# Mutations in a nanobody designed against a DUF433 protein

The target was a DUF433 domain-containing protein from Cyanophyceae.

Target sequence: MAWSLPQLRDSVLGDRPVITGTRVSVQRVAAWYKMGLNAEAIVERMGNLNLAQVYAALTYYHANRAEIEGYLSN

Starting nanobody (numbered sequentially along the chain): EVQLVESGGGLVQPGGSLRLSCAASDYISSFNAMGWYRQAPGKGREFVAAIKSDGNTHYADSVKGRFTISRDNSKNTVYLQMNSLRAEDTAVYYCAALRGRRLITFYWGQGTQVTVSS

Backbone model:
């Protein structure tokens, strides 16, 4: 059985990136991570995400820190 | 189908060095970012380093000054140079990548074992 890879929907009109199929933004995952939660704890807290989705969001955050930090300061 | 294949792991003494490679099955110039995670026994995967398509790099605090991420577009390969290795660096190291524009897909490889032991 083919396994679907997690996807993020990038901003086209200035919208922040979100996990496809959810309302959860990368910045929201990053906020929990910055509070000290690891990916497993984030999955437990959110309830509607799997580990691969969380790691996809965190990878985006780590590669795009200035962008995501900008969203968090607003 | 995108594949990421890690290599270069092995057994090394504390203070030693290793260089990990991650070969991609497609042009790495098409990836937004590539990077490395690691997973020690009994723990979750932790971020190690990332490199963006524009060349900017980011590192976990625990590896800054010891590890260097780089890429070679002509070889479709991302490298992780690991210096001054410590026992706590022992882990399976996974290459990771993001690719796409409107829809960004996350990929990771099968991992390569790094063991730092006397």
């Amino acid at each position: 059985m083919a396994w679907s890879l997690p996807q993020l929907r990038d901003s086209v009109l200035g919208d922040r990136p979100v996990i496809t199929g959810t309302r959860v933004s990368v910045q929201r995952v990053a906020a929990w991570y910055k509070m000290g939660l690891n990916a497993e704890a984030i999955v437990e807290r959110m309830g509607n995400l799997n580990l691969a989705q969380v790691y996809a969001a965190l990878t985006y955050y780590h590669a795009n820190r200035a962008e995501i930090e900008g969203y968090l300061s607003n | 189908e995108v594949q990421l294949v890690e290599s270069g792991g092995g057994l090394v003494q504390p203070g030693g060095s290793l260089r990990l490679s991650c070969a991609a099955s497609d042009y790495i110039s098409s990836f937004n970012a590539m990077g490395w995670y690691r997973q020690a026994p009994g723990k979750g995967r932790e971020f190690v380093a990332a490199i963006k398509s524009d060349g900017n790099t980011h590192y976990a605090d625990s590896v800054k000054g010891r590890f260097t991420i780089s890429r070679d577009n002509s070889k479709n390969t991302v490298y992780l140079q690991m210096n001054s290795l410590r026992a706590e660096d022992t882990a399976v190291y996974y290459c990771a990548a993001l690719r796409g524009r409107r829809l960004i897909t996350f990929y990771w490889g099968q991992g390569t074992q790094v063991t730092v032991s006397s």

All structures and binding effects were computed, not measured, and may be mistaken.

## 1. L98K + Y107E

This pair was predicted to be very harmful relative to the starting design, the first incumbent. In the binder's CDR3 loop, Leu98 had rested against target Thr59 and Tyr60, and Tyr107 against target Leu5. The variant could not be placed reliably. Both mutations put charge at largely nonpolar contacts, so either could have been responsible.

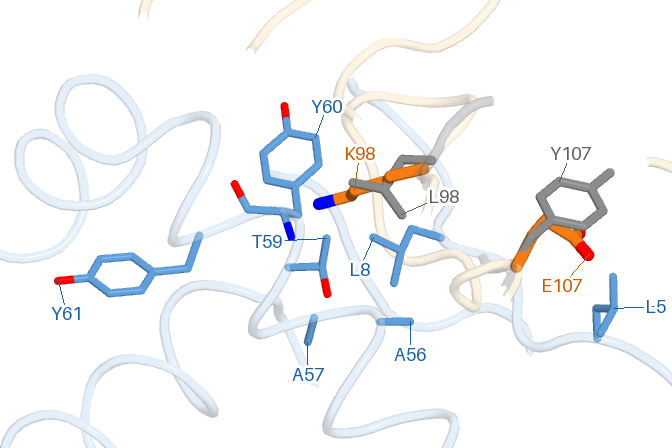
L98K + Y107E overlaid on the earlier pose near target Leu5, Thr59 and Tyr60, with old side chains gray, new ones orange and target residues blue. Here and below, any dashes link polar atoms that lie close in one sampled model; the text counts only contacts that most of the models share.

## 2. H58F + L98G

Predicted binding was much weaker, and no dependable complex emerged. Binder His58, in CDR2, had lain against target His62 and Ala63. Phenylalanine kept a ring but lacked its polar nitrogens, while glycine removed the side chain that met target Thr59 and Tyr60. The two effects were not separable.

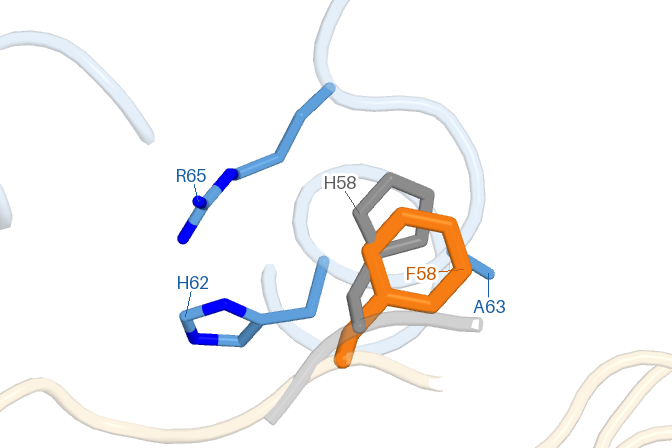
H58F beside target His62, Ala63 and Arg65.

## 3. L98Q

L98Q alone was predicted to be very harmful, leaving the binding mode uncertain. Glutamine is close to leucine in size but ends in a polar amide, suggesting that the surface at target Thr59 and Tyr60 needed a nonpolar partner.

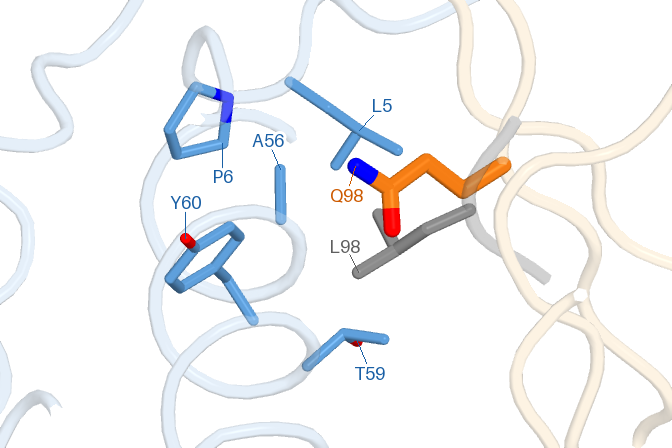
L98Q near target Ala56, Thr59 and Tyr60.

## 4. L103Y + Y107L

With these CDR3 mutations, predicted binding was weaker. Binder Leu103 had only grazed the target, whereas Tyr103 lay against target Val18 and Thr20, with a backbone hydrogen bond to the latter. Binder Leu107 did not maintain the contact with target Leu5. The nanobody moved, gaining contacts elsewhere but losing the hydrogen bonds from its Ile104 and Thr105 to target Leu8 and Gln7, respectively. Those losses may have outweighed the gains.

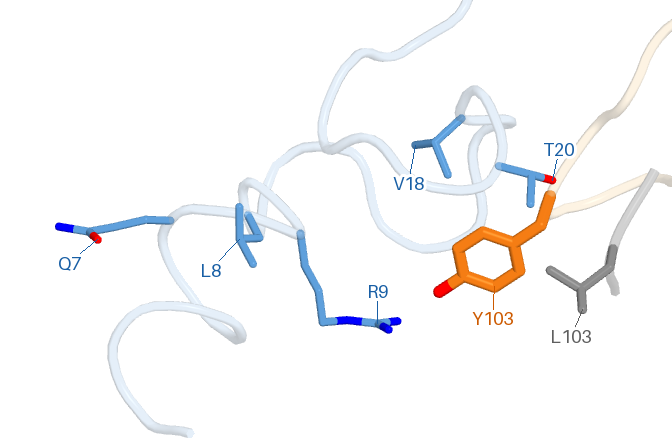
L103Y among target Gln7, Leu8, Arg9, Val18 and Thr20.

## 5. L98H + L103Y

This combination was predicted to be very harmful and gave no credible pose. Tyrosine at binder position 103 had still allowed a complex in trial 4, so the likelier cause was the polar histidine ring facing target Thr59 and Tyr60, although it was not tested alone.

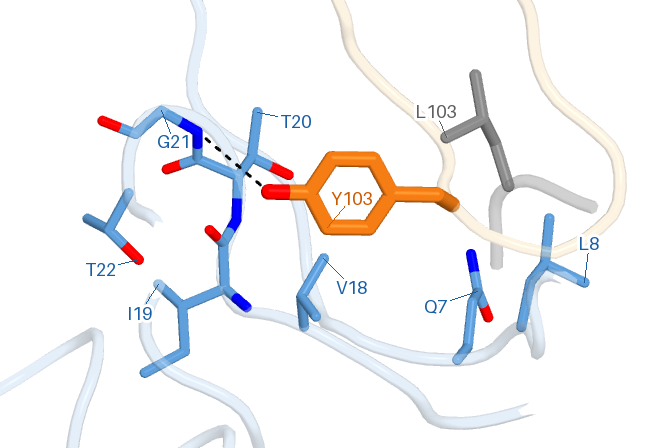
L103Y near target Val18, Ile19 and Thr20.

## 6. H58F + T105P

Predicted binding was far weaker, with no trustworthy placement. Binder Thr105 had touched target Leu5 and hydrogen-bonded to target Gln7. Proline lacks the hydroxyl and constrains the backbone, which may have distorted CDR3. A contribution from H58F, facing target His62 and Ala63, could not be excluded.

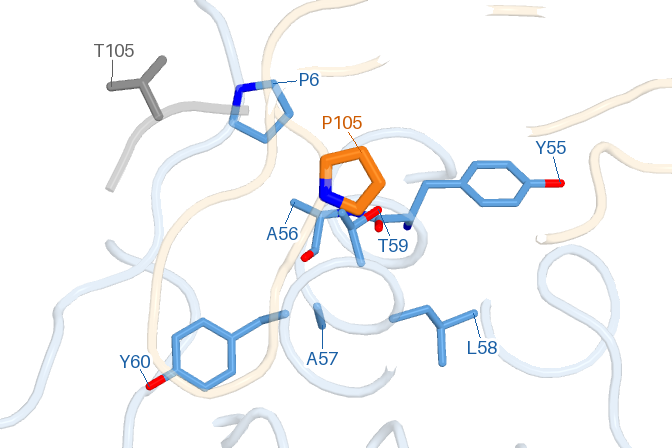
T105P overlaid on the earlier pose, with target Pro6, Tyr55 and Ala56.

## 7. Y107W

Y107W was predicted to be very harmful. Binder Tyr107 had leaned on target Leu5, and the variant had no well-defined pose. Tryptophan is also aromatic, but its larger ring system may have fitted poorly there.

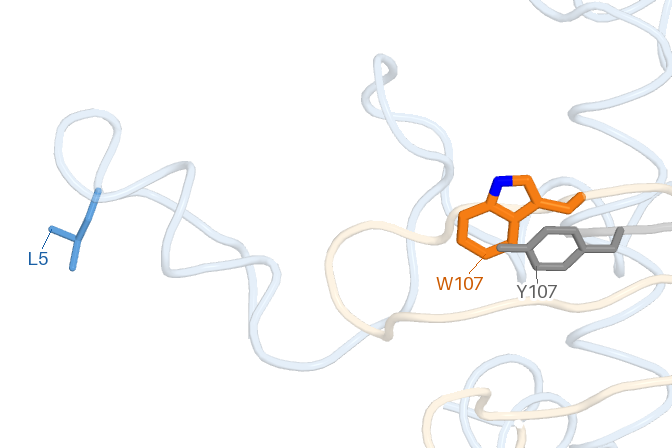
Y107W beside target Leu5.

## 8. L103A

Predicted binding became much weaker, and the complex could not be modelled with confidence. Binder Leu103 had only brushed target Gln7, Leu8, Arg9 and Thr20, so its contacts did not explain the loss. It may instead have supported the shape of CDR3.

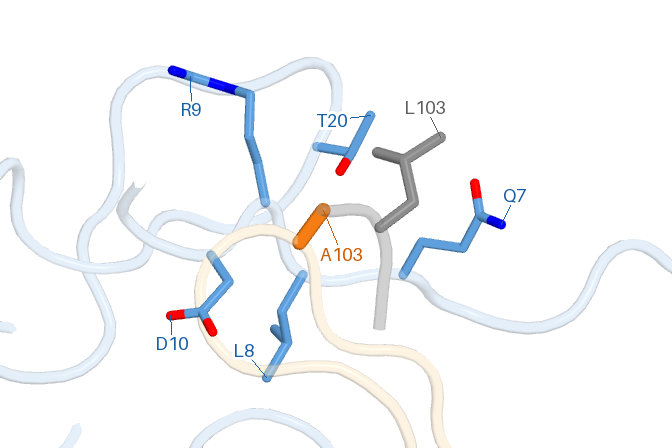
L103A overlaid on the earlier pose near target Gln7, Leu8, Arg9 and Thr20.

## 9. F106E

This mutation was predicted to be very harmful, and no reliable pose remained. Binder Phe106 had nestled among target Pro6, Tyr55, Ala56 and Thr59, with a backbone-to-backbone hydrogen bond to Pro6. Burying a carboxylate in this mostly nonpolar pocket would probably have been costly.

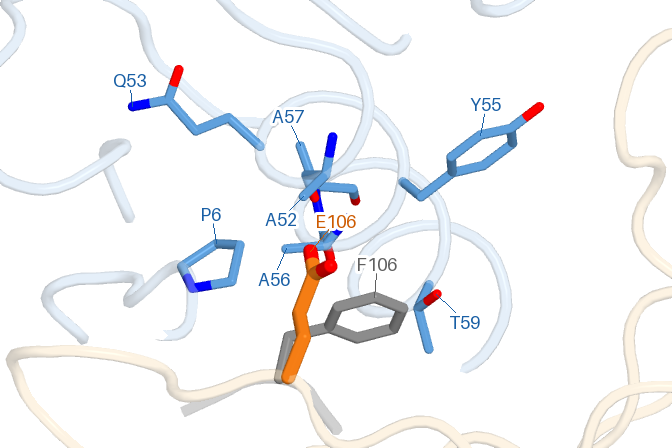
F106E overlaid on the earlier pose among target Pro6, Tyr55, Ala56 and Thr59.

## 10. F106H

Predicted binding was again far weaker, with the nanobody's placement unresolved. Histidine retained a flat ring, but a smaller and more polar one. Aromatic character alone apparently did not satisfy the pocket between target Pro6 and Tyr55.

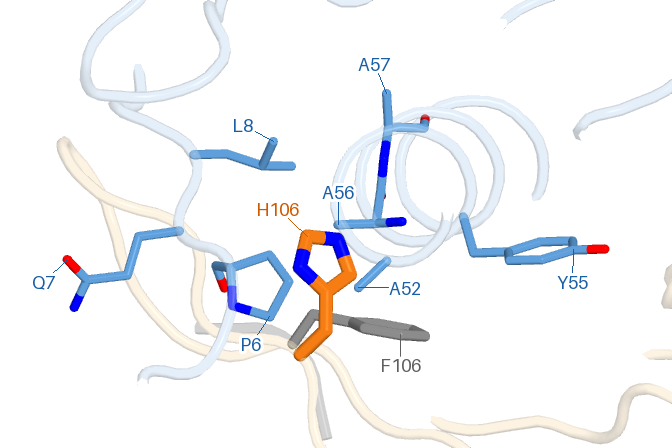
F106H overlaid on the earlier pose near target Pro6, Tyr55 and Ala56.

## 11. T105N

T105N was predicted to be helpful, and the variant became the incumbent. Binder Thr105 had contacted target Leu5 and hydrogen-bonded to target Gln7, whereas Asn105 held no consistent contact. Binder Ala50 gained a contact with target Ala63, but binder Phe106 lost its backbone bond to target Pro6, and binder Tyr107 left target Leu5. These changes did not account for the improvement, which may have reflected the loop's conformational preferences.

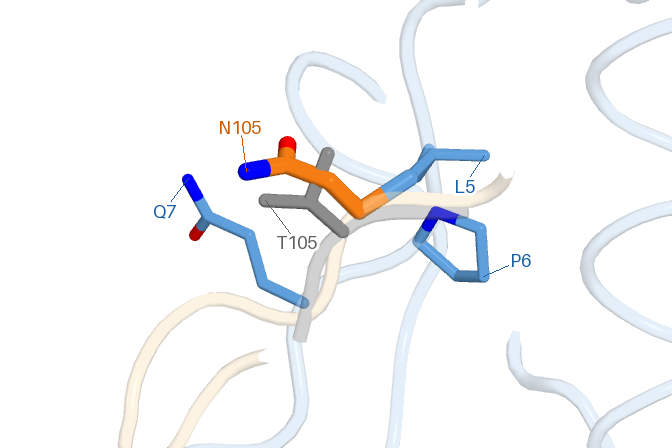
T105N beside target Leu5, Pro6 and Gln7.

## 12. L103N

Against the new incumbent, predicted binding was much weaker. Binder Leu103 had made only marginal contact with target Gln7 and Leu8, and asparagine made none that persisted. As with alanine, so small a contact change suggested an indirect role for leucine.

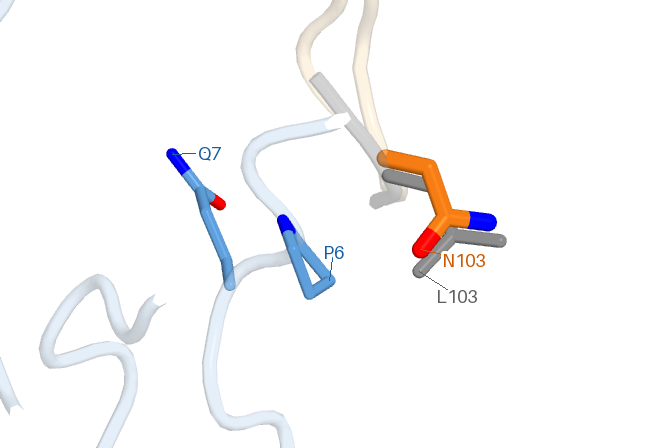
L103N near target Pro6 and Gln7.

## 13. L98A

L98A was predicted to be very harmful and yielded no convincing complex. Alanine is nonpolar but was probably too short to fill the space against target Thr59 and Tyr60. Together with trial 3, this implied that binder position 98 needed both bulk and hydrophobicity.

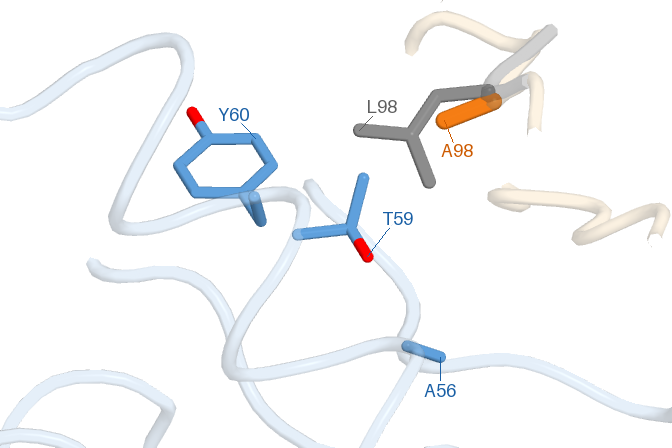
L98A overlaid on the earlier pose near target Ala56, Thr59 and Tyr60.

## 14. K52F

Predicted binding was far weaker, and the pose became uncertain. Binder Lys52, in CDR2, had lain along target Ala63 and hydrogen-bonded to target Asn64. Phenylalanine could not form that bond, and its rigid ring may have suited this helix end less well than a flexible, charged chain.

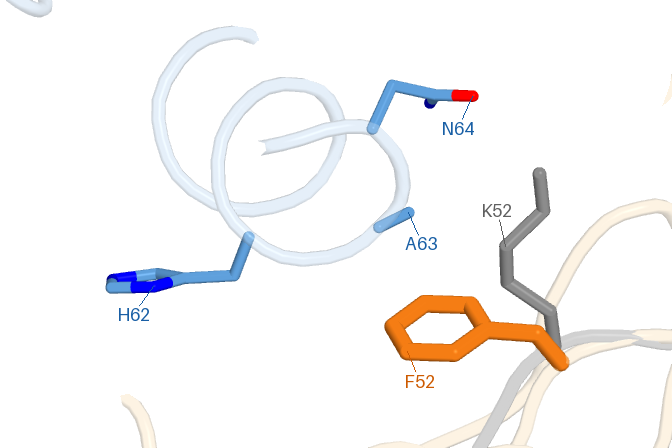
K52F beside target His62, Ala63 and Asn64.

## 15. I104V

Although conservative, I104V was predicted to be very harmful. Binder Ile104 had sat against target Leu8 and Tyr60, while valine, one carbon shorter, merely skimmed target Pro6. A new contact between binder Tyr37 and target Thr59 did not compensate. The position seemed to need a longer reach.

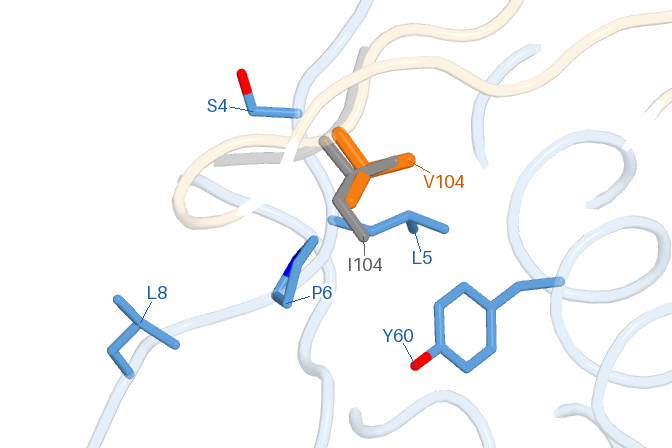
I104V near target Pro6, Leu8 and Tyr60.

## 16. K52R + I104M

Predicted binding was stronger, and this variant, still carrying T105N, became the incumbent. Binder Arg52 kept the contact with target Ala63 but not the hydrogen bond to target Asn64. Binder Met104 preserved the contacts with target Leu8 and Tyr60 and added a backbone hydrogen bond with Leu8. Binder Leu98 also reached target Leu8, and binder Phe106 regained its backbone bond with target Pro6. The flexible methionine may have let CDR3 settle more closely, but neither mutation was tested alone.

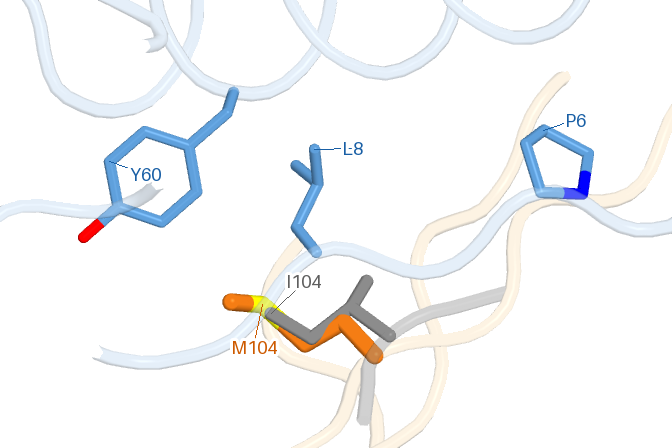
I104M among target Pro6, Leu8 and Tyr60.

## 17. R52Y

R52Y was predicted to be very harmful, with no dependable pose. Binder Arg52 had contacted target Ala63 without bonding to target Asn64, so loss of that bond could not be the cause. Both aromatic replacements at this position pointed instead to a preference for a flexible, positively charged side chain.

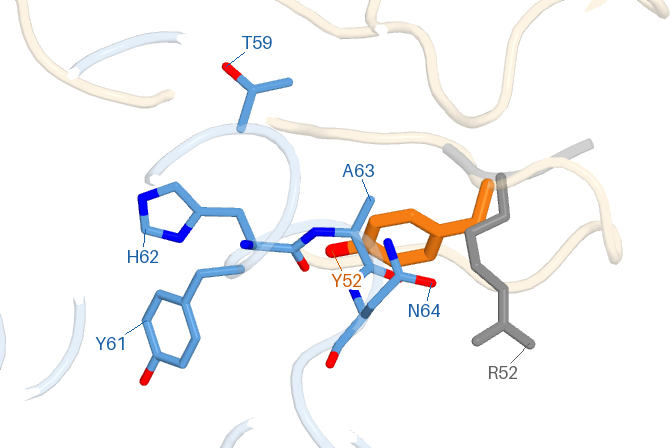
R52Y overlaid on the earlier pose near target His62, Ala63 and Asn64.

## 18. F106Y

Predicted binding was much weaker, and the binding mode was unresolved. Tyrosine added only a hydroxyl to binder Phe106, but the pocket formed by target Pro6, Tyr55, Ala56 and Thr59 probably lacked room or a polar partner for it.

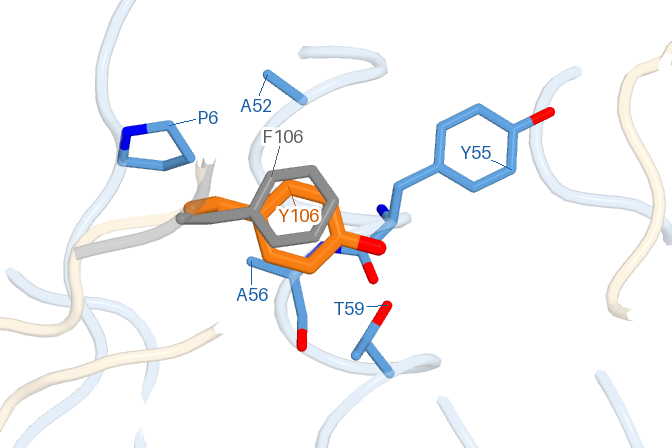
F106Y overlaid on the earlier pose among target Pro6, Tyr55, Ala56 and Thr59.

## 19. Y107W

Retried on the current incumbent, Y107W was predicted to be harmful. Binder Tyr107 had returned to target Leu5 in this background, and tryptophan did not sustain that contact. The nanobody shifted, bringing its Arg101 to target Asp15 and Pro17. However, binder Leu98 and Met104 lost their respective contact and backbone bond with target Leu8, and binder Leu103 left target Arg9. The larger ring may have displaced CDR3.

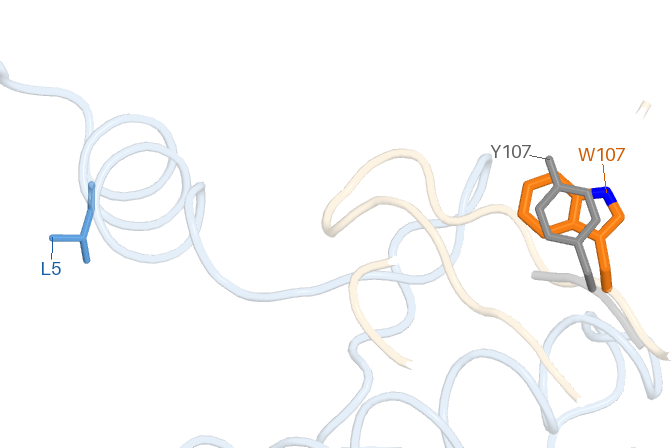
Y107W next to target Leu5.

## Final design

The best design came from trial 16 and carried K52R + I104M + T105N. Its predicted binding was much stronger than that of the start, and its interface was modelled with confidence.

Final sequence: EVQLVESGGGLVQPGGSLRLSCAASDYISSFNAMGWYRQAPGKGREFVAAIRSDGNTHYADSVKGRFTISRDNSKNTVYLQMNSLRAEDTAVYYCAALRGRRLMNFYWGQGTQVTVSS

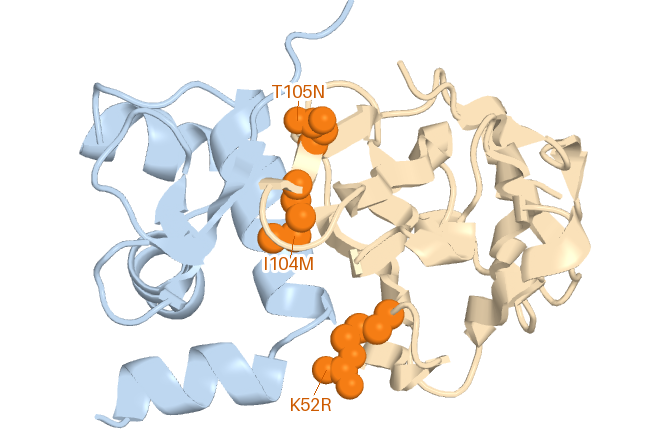
The final complex, with the target pale blue, the binder pale orange and side chains that differ from the start as orange spheres.

## What the predictions favored

The predictions favored a CDR3 that paired its backbone, at positions 102, 104 and 106, with target Asp10, Leu8 and Pro6. Nonpolar side chains filled the space alongside: binder Leu98 against target Leu8, Thr59 and Tyr60, methionine or isoleucine at 104 against target Leu8 and Tyr60, and binder Phe106 in the pocket at target Pro6 and Tyr55.

Around this core, the preferred binder residues were leucine at 103, tyrosine at 107, arginine or lysine at 52, and asparagine at 105, which hydrogen-bonded to target Gln7 in the final model. Binder framework residues Tyr37, Arg45, Phe47 and Trp108 covered the target helix around Tyr55 and His62, and binder Arg102 formed a salt bridge with target Asp10, but none was varied. Binder His58, which met target His62 and Arg65, was never mutated alone.

The predictions argued against polar groups at binder positions 98 and 106, smaller side chains at 98, 103 and 104, aromatic rings at 52 and tryptophan at 107.